The target is a lysozyme inhibitor LprI-like N-terminal domain-containing protein from Lysobacter.

Target sequence: MTRPSYDHCLEQTEGVTPAIQECVDTEYEYQDKRLNDAYKALLTKLPQERHDGLREQQRAWIKKRDADCDTGPEPGQGQTLEANACLVDMTAARAGELEAMLAGA

Starting nanobody sequence: EVQLVESGGGLVQPGGSLRLSCAASGRNFDRYDMGWFRQAPGKGRELVASITAGSGITYYPDSVEGRFTISRDNAKRMVYLQMNSLRAEDTAVYYCAARSRGLGVDDYDYWGQGTQVTVSS

A model of the two together, with the target as the first chain:
Amino acid sequence: MTRPSYDHCLEQTEGVTPAIQECVDTEYEYQDKRLNDAYKALLTKLPQERHDGLREQQRAWIKKRDADCDTGPEPGQGQTLEANACLVDMTAARAGELEAMLAGA
Amino acid sequence: EVQLVESGGGLVQPGGSLRLSCAASGRNFDRYDMGWFRQAPGKGRELVASITAGSGITYYPDSVEGRFTISRDNAKRMVYLQMNSLRAEDTAVYYCAARSRGLGVDDYDYWGQGTQVTVSS
């Protein structure tokens, strides 16, 4: 899940595109770090024979995220913002999935 | 996916400076974390600078801190490495690399062909 501070940031932009981009960039940095921390912790906890499977799952997820959040070849600013918000949401969801796997391990 | 081409390498005397450039083509350059790596003959590749997508957070190992500066220009799809106070041990092939977010922070999945930097009297 994204943070309440992300929602508050977006509310303060009043629809101004550069301000929205700043909110999205800040939340994406947080969610990417959250995901990476969970991924590293999983690699540490899992036996070595499971590591290749986890890496393949992650690469497949990256391909799906990039496809689902694709703008097409010549996006306008609105399409770019939507795609970037899509990246944040998918990264937050995946971080939650990896954290749940870590808790059950 | 992204294609990367380095330029700006060459021969320089100790204490000199070089600026390396990396031109990116392909889609979604602004989504990639970018890095510069180097590889001296008979050695492994080592990271010398990185810069995140979005906020542009930089990292440098101790061996180059204070001497090297990474920057990016998303509008021009360029990454730069300013190298100052060059030393003989900086001699290497320098590679531009890109990381898809979601990989581990050390896992770069796109690489240029490299540019030679030689620091010699």

All structures and effects on binding described here are computed predictions rather than measurements.

## Variant 1: G104S and V105P

In the binder's CDR3 (numbered sequentially along the chain), Gly104 grazes target Asn36 and Tyr39, and Val105 grazes Asn36. Binding is modelled for G104S with V105P, which together help greatly. Ser104 stays at the edge of the interface, while Pro105 rests against target Asn36, now also hydrogen-bonded to binder Arg99. Proline may stiffen the loop in a useful shape, although this comparison cannot separate the edits. Both are kept, and this design becomes the reference.

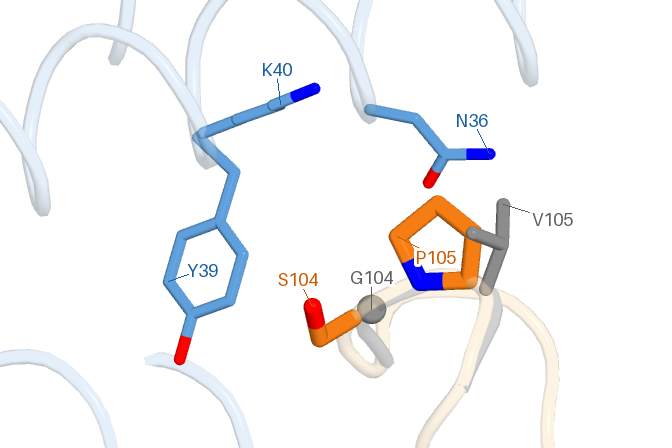
G104S and V105P near target Asn36, Tyr39 and Lys40, with old side chains gray, new ones orange and target residues blue. Here and below, any dashes link polar atoms that lie close in one sampled model; some don't hold up in repeat predictions, and the text doesn't count them.

## Variant 2: R99I

R99I replaces the binder arginine that hydrogen-bonds to target Asn36. Predicted binding worsens sharply, and no reliable complex forms. Isoleucine probably lacks both the reach and the polar groups this site needs.

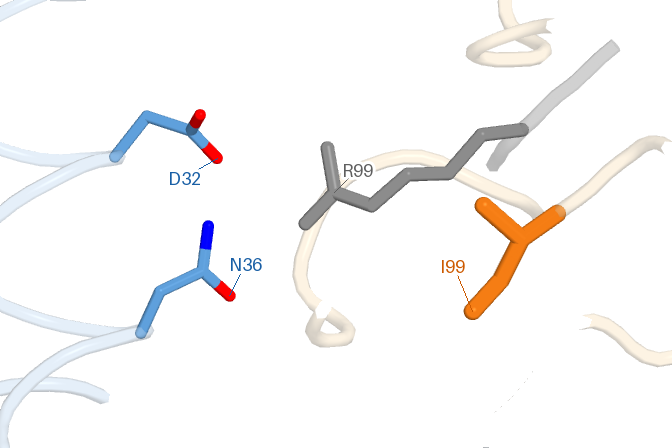
R99I near target Asp32 and Asn36.

## Variant 3: R27K

In CDR1, binder Arg27 forms a salt bridge with target Asp70 and lies against Gly72. According to the prediction, the R27K variant binds about as well as the reference. Lysine keeps the bridge without the packing, suggesting that charge is what matters here. The reference retains arginine.

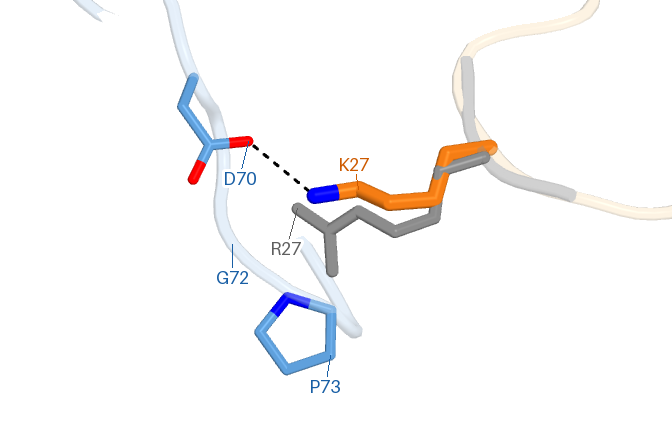
R27K beside target Asp70, Gly72 and Pro73.

## Variant 4: S100E

Binder Ser100, in CDR3, only brushes target Ile62. Binding is computed for S100E, which hurts it badly and leaves the binder's placement uncertain. Repulsion from nearby target Asp66 may be more than this particular reference can tolerate.

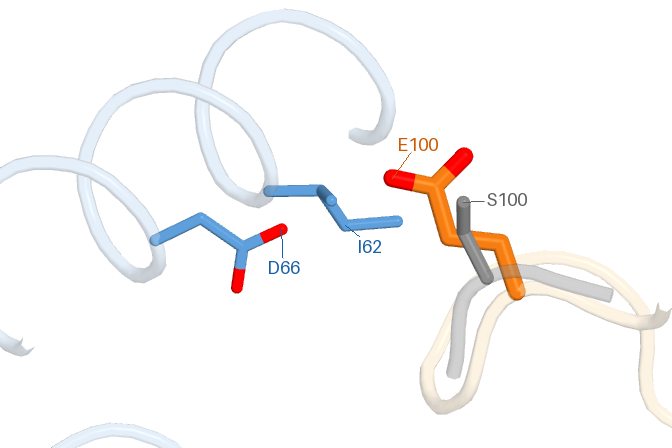
S100E near target Ile62 and Asp66.

## Variant 5: R27Y

R27Y puts an aromatic ring where binder Arg27 pairs with target Asp70. Predicted binding falls steeply. Tyrosine lies against target Gly72 and Pro73, but the salt bridge is gone. Since lysine is tolerated, packing appears to be a poor substitute for positive charge.

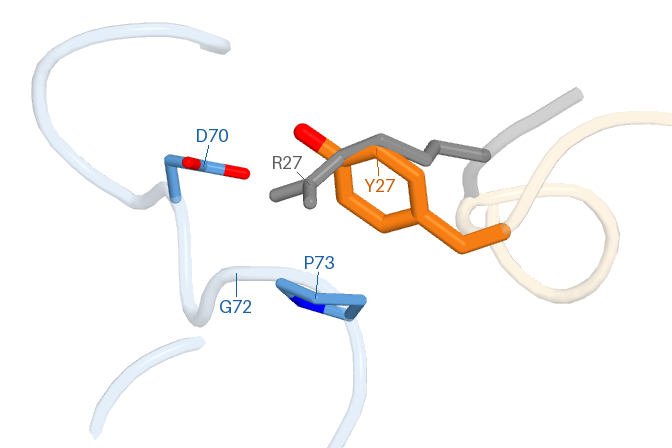
R27Y beside target Asp70, Gly72 and Pro73.

## Variant 6: L103S

Binder Leu103, in CDR3, makes a hydrophobic contact with Ile62 on a target helix. The L103S variant is predicted to bind far worse than the reference, with no dependable binding mode. Serine is probably too small and polar to cover this patch.

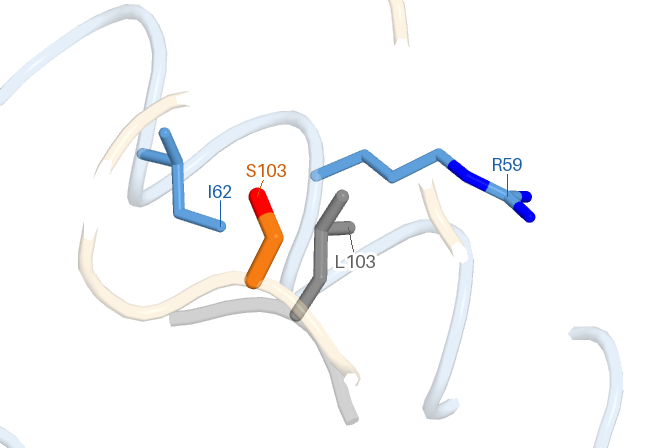
L103S near target Arg59 and Ile62.

## Variant 7: S104D and P105Y

Binder Ser104 skims target Tyr39, and binder Pro105 sits against target Asn36. Binding is modelled for S104D with P105Y, which together weaken it. Asp104 gains a salt bridge to target Lys40 and Tyr105 keeps the packing, but binder Arg101 loses its bridge to target Asp32 as binder Arg99 gains one. These mixed changes do not clearly explain the result; losing proline's rigidity may contribute.

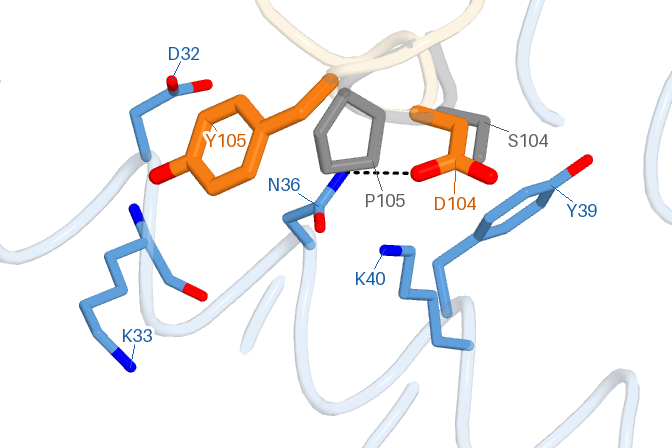
S104D and P105Y near target Asn36, Tyr39 and Lys40.

## Variant 8: S104W and P105S

S104W and P105S replace the same binder pair beside target Tyr39 and Asn36. The predicted consequence is weaker binding. Trp104 spreads across target Asp32, Lys33 and Asn36 and adds hydrogen bonds, whereas Ser105 finds no lasting partner. In CDR2, binder Ser55 and Ile57 lose their packing against target Glu29, so the new contacts may come at the expense of fit elsewhere.

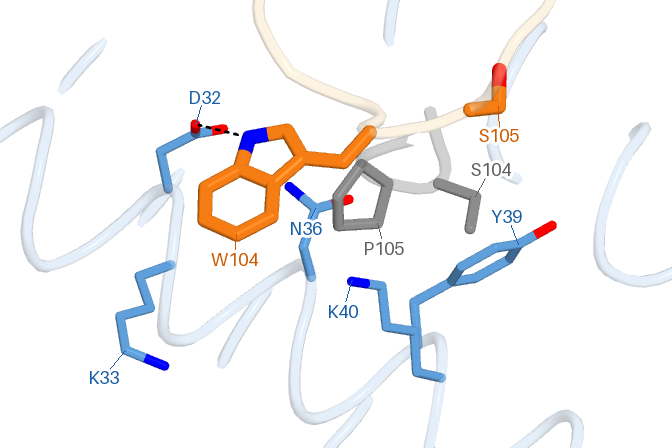
S104W and P105S near target Asp32, Lys33 and Asn36.

## Variant 9: G102N and L103I

The backbone of binder Gly102 hydrogen-bonds to target Gln58, while its neighbour Leu103 meets target Ile62. According to the prediction, the variant with G102N and L103I binds far worse than the reference. No convincing complex emerges. Asparagine may crowd a tight turn, or isoleucine's branching may fit poorly.

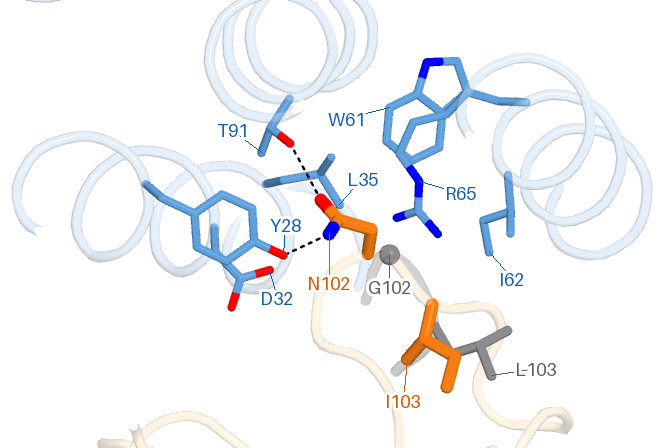
G102N and L103I among target Leu35, Trp61, Ile62 and Arg65.

## Variant 10: R101T and L103E

Binder Arg101, in CDR3, lies against target Tyr28, forms salt bridges with Glu29 and Asp32, and hydrogen-bonds through its backbone to Arg65. Binder Leu103 covers target Ile62. Binding is computed for R101T with L103E, which hurt it severely and leave no trustworthy arrangement. The likely cause is that the pair removes a positive charge facing acidic residues and puts a negative one in place of a hydrophobic contact.

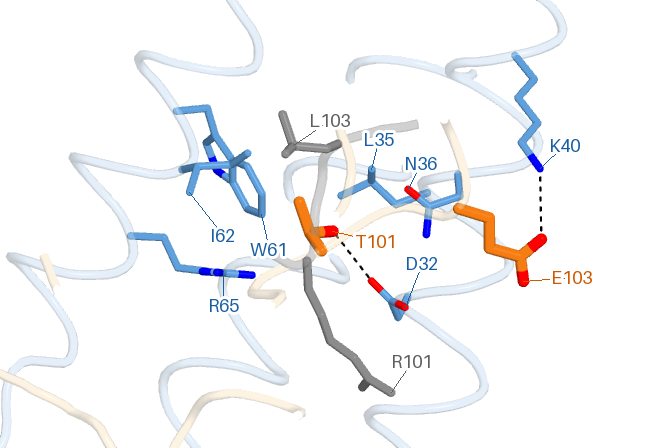
R101T and L103E near target Asp32, Ile62 and Arg65.

## Variant 11: R27P and R101F

R27P removes the binder's partner for target Asp70, and R101F its partner for target Glu29 and Asp32. Predicted binding worsens. The binder docks differently, with Pro27 against target Asp66 and Phe101 against target Tyr39, Gln58 and Ile62. This new packing apparently does not repay the lost salt bridges.

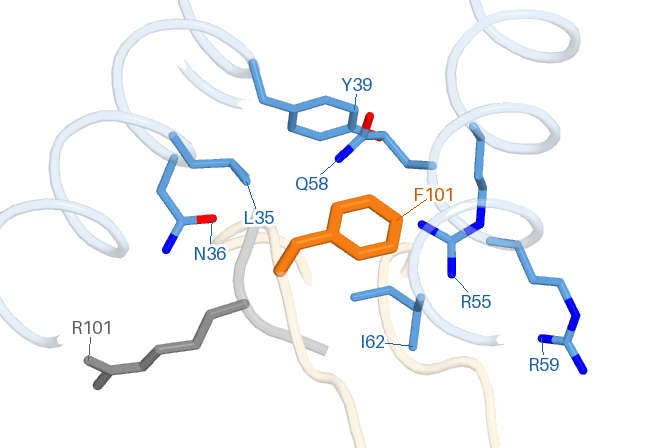
R101F near target Tyr39, Gln58 and Ile62, with the old binder laid onto the new pose.

## Variant 12: R31S and G54R

Binder Arg31, in CDR1, hydrogen-bonds to the backbone of target Cys69 and leans on Leu87. Binder Gly54, in CDR2, just reaches target Asp25. The variant with R31S and G54R is predicted to bind much worse than the reference and cannot be placed reliably. Either losing the Arg31 contacts or adding bulk at position 54 could be responsible.

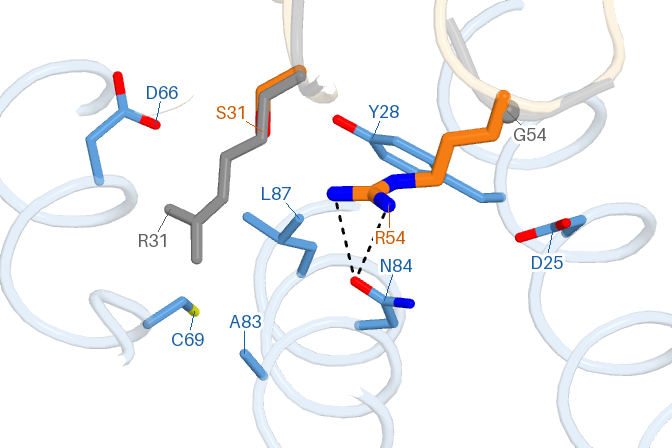
R31S and G54R with target Asp25, Cys69 and Leu87.

## Variant 13: G54N and S104V

Binder Gly54 and Ser104 make only glancing contact with target Asp25 and Tyr39, respectively. Binding is modelled for G54N with S104V, which weaken it greatly and leave the complex poorly defined. Such light contacts do not explain the loss. Both variants that replace Gly54 fare badly, hinting that CDR2 needs glycine's flexibility, but neither changes it alone.

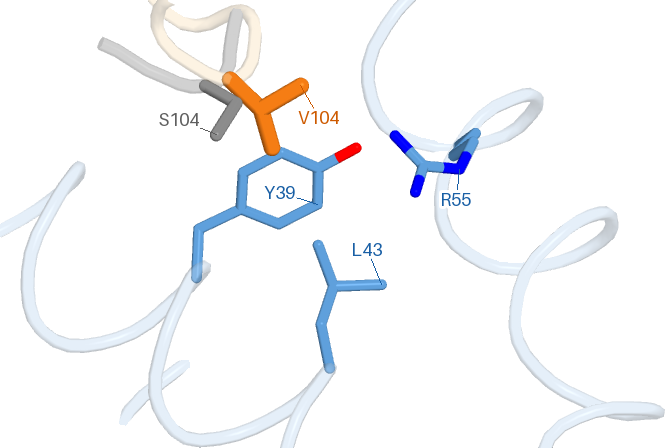
S104V near target Tyr39, Leu43 and Arg55.

## Variant 14: T52R

T52R replaces a binder threonine in CDR2 that scarcely reaches target Glu29. Predicted binding improves. Arg52 forms salt bridges with target Glu29 and Asp32, and binder Ser55 gains a hydrogen bond to that glutamate, although binder Arg101 loses its bridge to the aspartate. A long, positive side chain appears well suited to this acidic helix face. T52R joins the reference.

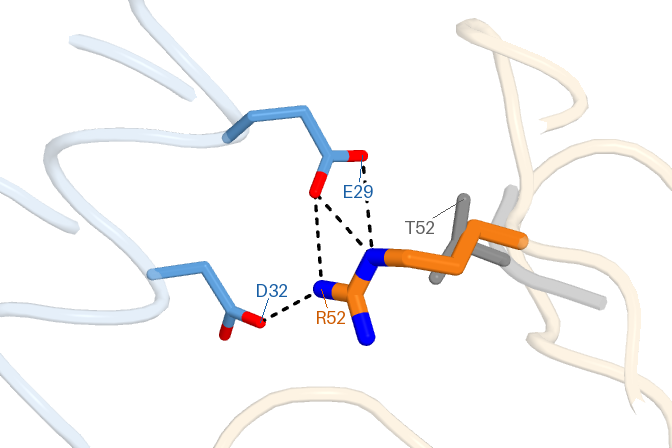
T52R beside target Glu29 and Asp32.

## Variant 15: S100E with Arg52 present

Binder Ser100 still only brushes target Ile62. According to the prediction, the S100E variant binds better than the reference, so the edit is kept. Glu100 sits near the like charge of target Asp66, which does not explain a gain. Elsewhere, however, binder Arg99 gains a salt bridge to target Asp32, the backbone of binder Leu103 hydrogen-bonds to target Tyr39, and binder Pro105 shifts its packing from target Asn36 to Tyr39.

Only T52R distinguishes this design from variant 4. Its added charge and anchoring may let CDR3 accommodate glutamate and resettle. An edit's predicted effect can thus reverse with its background.

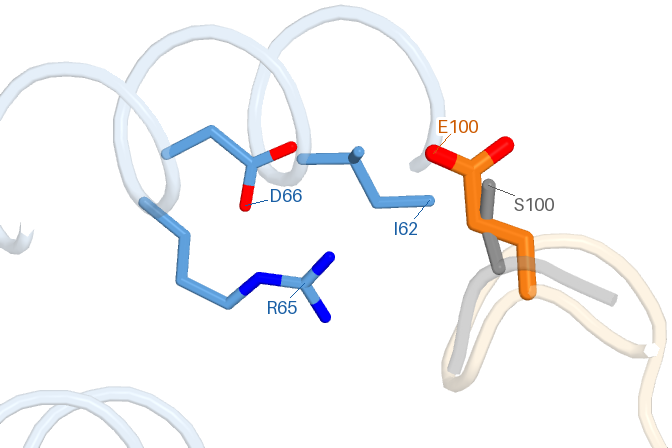
S100E near target Ile62, Arg65 and Asp66.

## Variant 16: P105V

Binder Pro105 now nestles against target Tyr39, Lys40 and Leu43. Binding is computed for the reversion P105V, which hurts it greatly and yields no credible complex. Valine is also hydrophobic, so this single edit suggests that proline's ring shape and backbone constraint are what count.

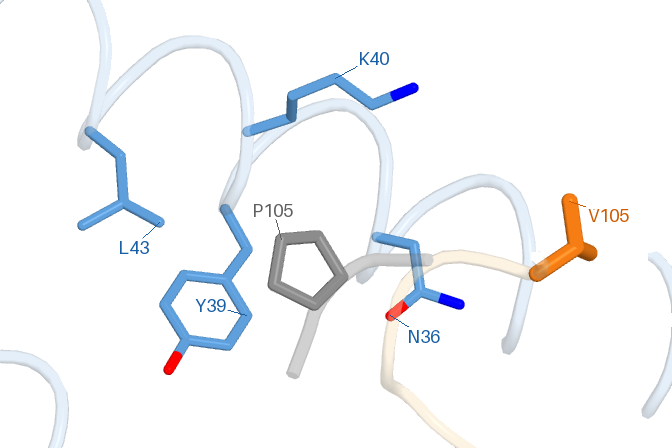
P105V near target Tyr39, Lys40 and Leu43, with the variant laid onto the earlier design's pose.

## Variant 17: R101K and L103M

In the current reference, binder Arg101 again bridges both target Glu29 and Asp32, and binder Leu103 rests on target Arg59 and Ile62. With R101K and L103M, predicted binding worsens sharply. Lys101 keeps most contacts but loses target Glu29. Met103 only grazes target Tyr39 and Ile62 and loses the backbone hydrogen bond. Both edits are conservative, so reach or shape probably matters at one or both sites.

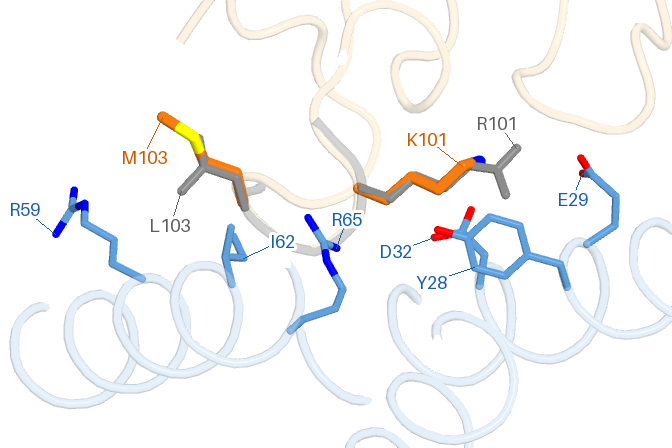
R101K and L103M with target Glu29, Asp32, Arg59 and Ile62.

## Variant 18: R31L

Binder Arg31 now forms a salt bridge with target Asp66, besides contacting Cys69 and Leu87. The R31L variant is expected to bind far worse than the reference, and its position on the target is unresolved. Leucine offers packing but neither side-chain polar interaction, which suggests that those interactions anchor CDR1.

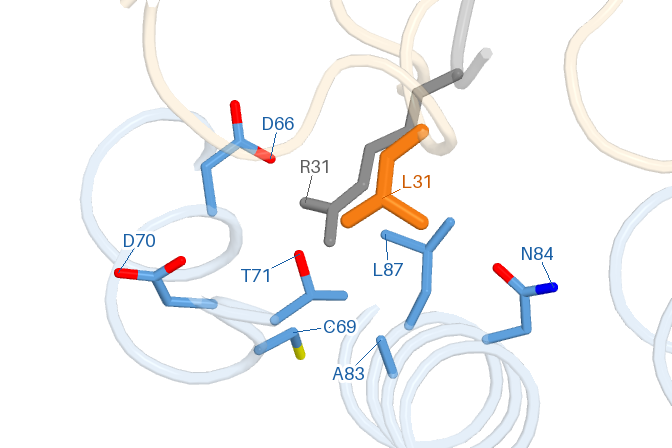
R31L near target Asp66, Cys69 and Leu87.

## Variant 19: R52T and P105V

Binder Arg52 pairs with target Glu29 and Asp32, and binder Pro105 contacts target Tyr39, Lys40 and Leu43. Binding is modelled for the reversions R52T and P105V, which together hurt it severely. No reliable complex results. Because P105V alone does the same, the cost of R52T cannot be judged here.

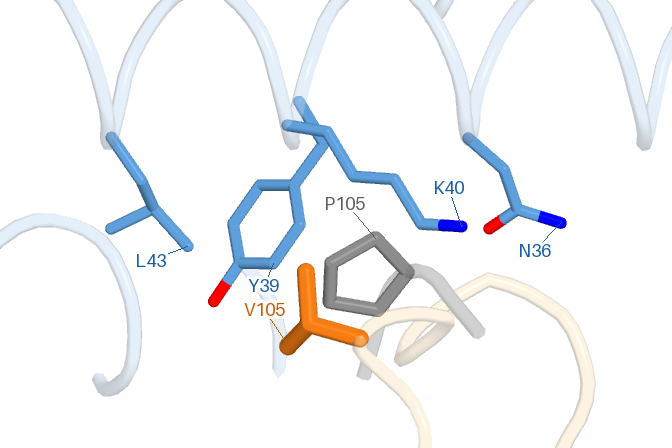
P105V near target Asn36, Tyr39, Lys40 and Leu43.

## The resulting design

The best design is variant 15, which carries T52R, S100E, G104S and V105P. Its interface is modelled with confidence, and it is predicted to bind far better than the starting nanobody.

Final sequence: EVQLVESGGGLVQPGGSLRLSCAASGRNFDRYDMGWFRQAPGKGRELVASIRAGSGITYYPDSVEGRFTISRDNAKRMVYLQMNSLRAEDTAVYYCAARERGLSPDDYDYWGQGTQVTVSS

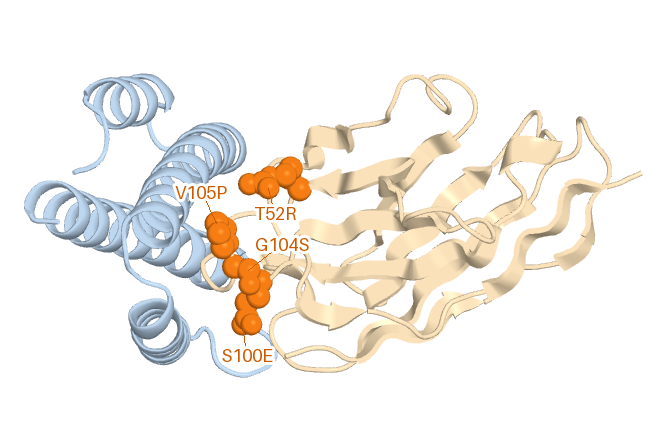
The whole final complex, with the target pale blue, the binder pale orange and side chains that differ from the start as orange spheres.

The predictions favor long, positive side chains facing the target's acidic patches. Binder Arg52, Arg99 and Arg101 gather around target Glu29 and Asp32, while binder Arg31 engages target Asp66 and the Cys69 backbone. At binder position 27, either arginine or lysine serves target Asp70.

They also favor a closely fitted CDR3, with binder Leu103 against target Arg59 and Ile62, and binder Pro105 against target Tyr39, Lys40 and Leu43. The binder's Gly54, Gly102 and Ser104 are prudent to keep, though none is tested alone, and its Glu100 is favored only alongside Arg52. The changes to avoid are neutralizing the interface arginines, making position 103 small or polar, and replacing Pro105, even with another hydrophobic residue.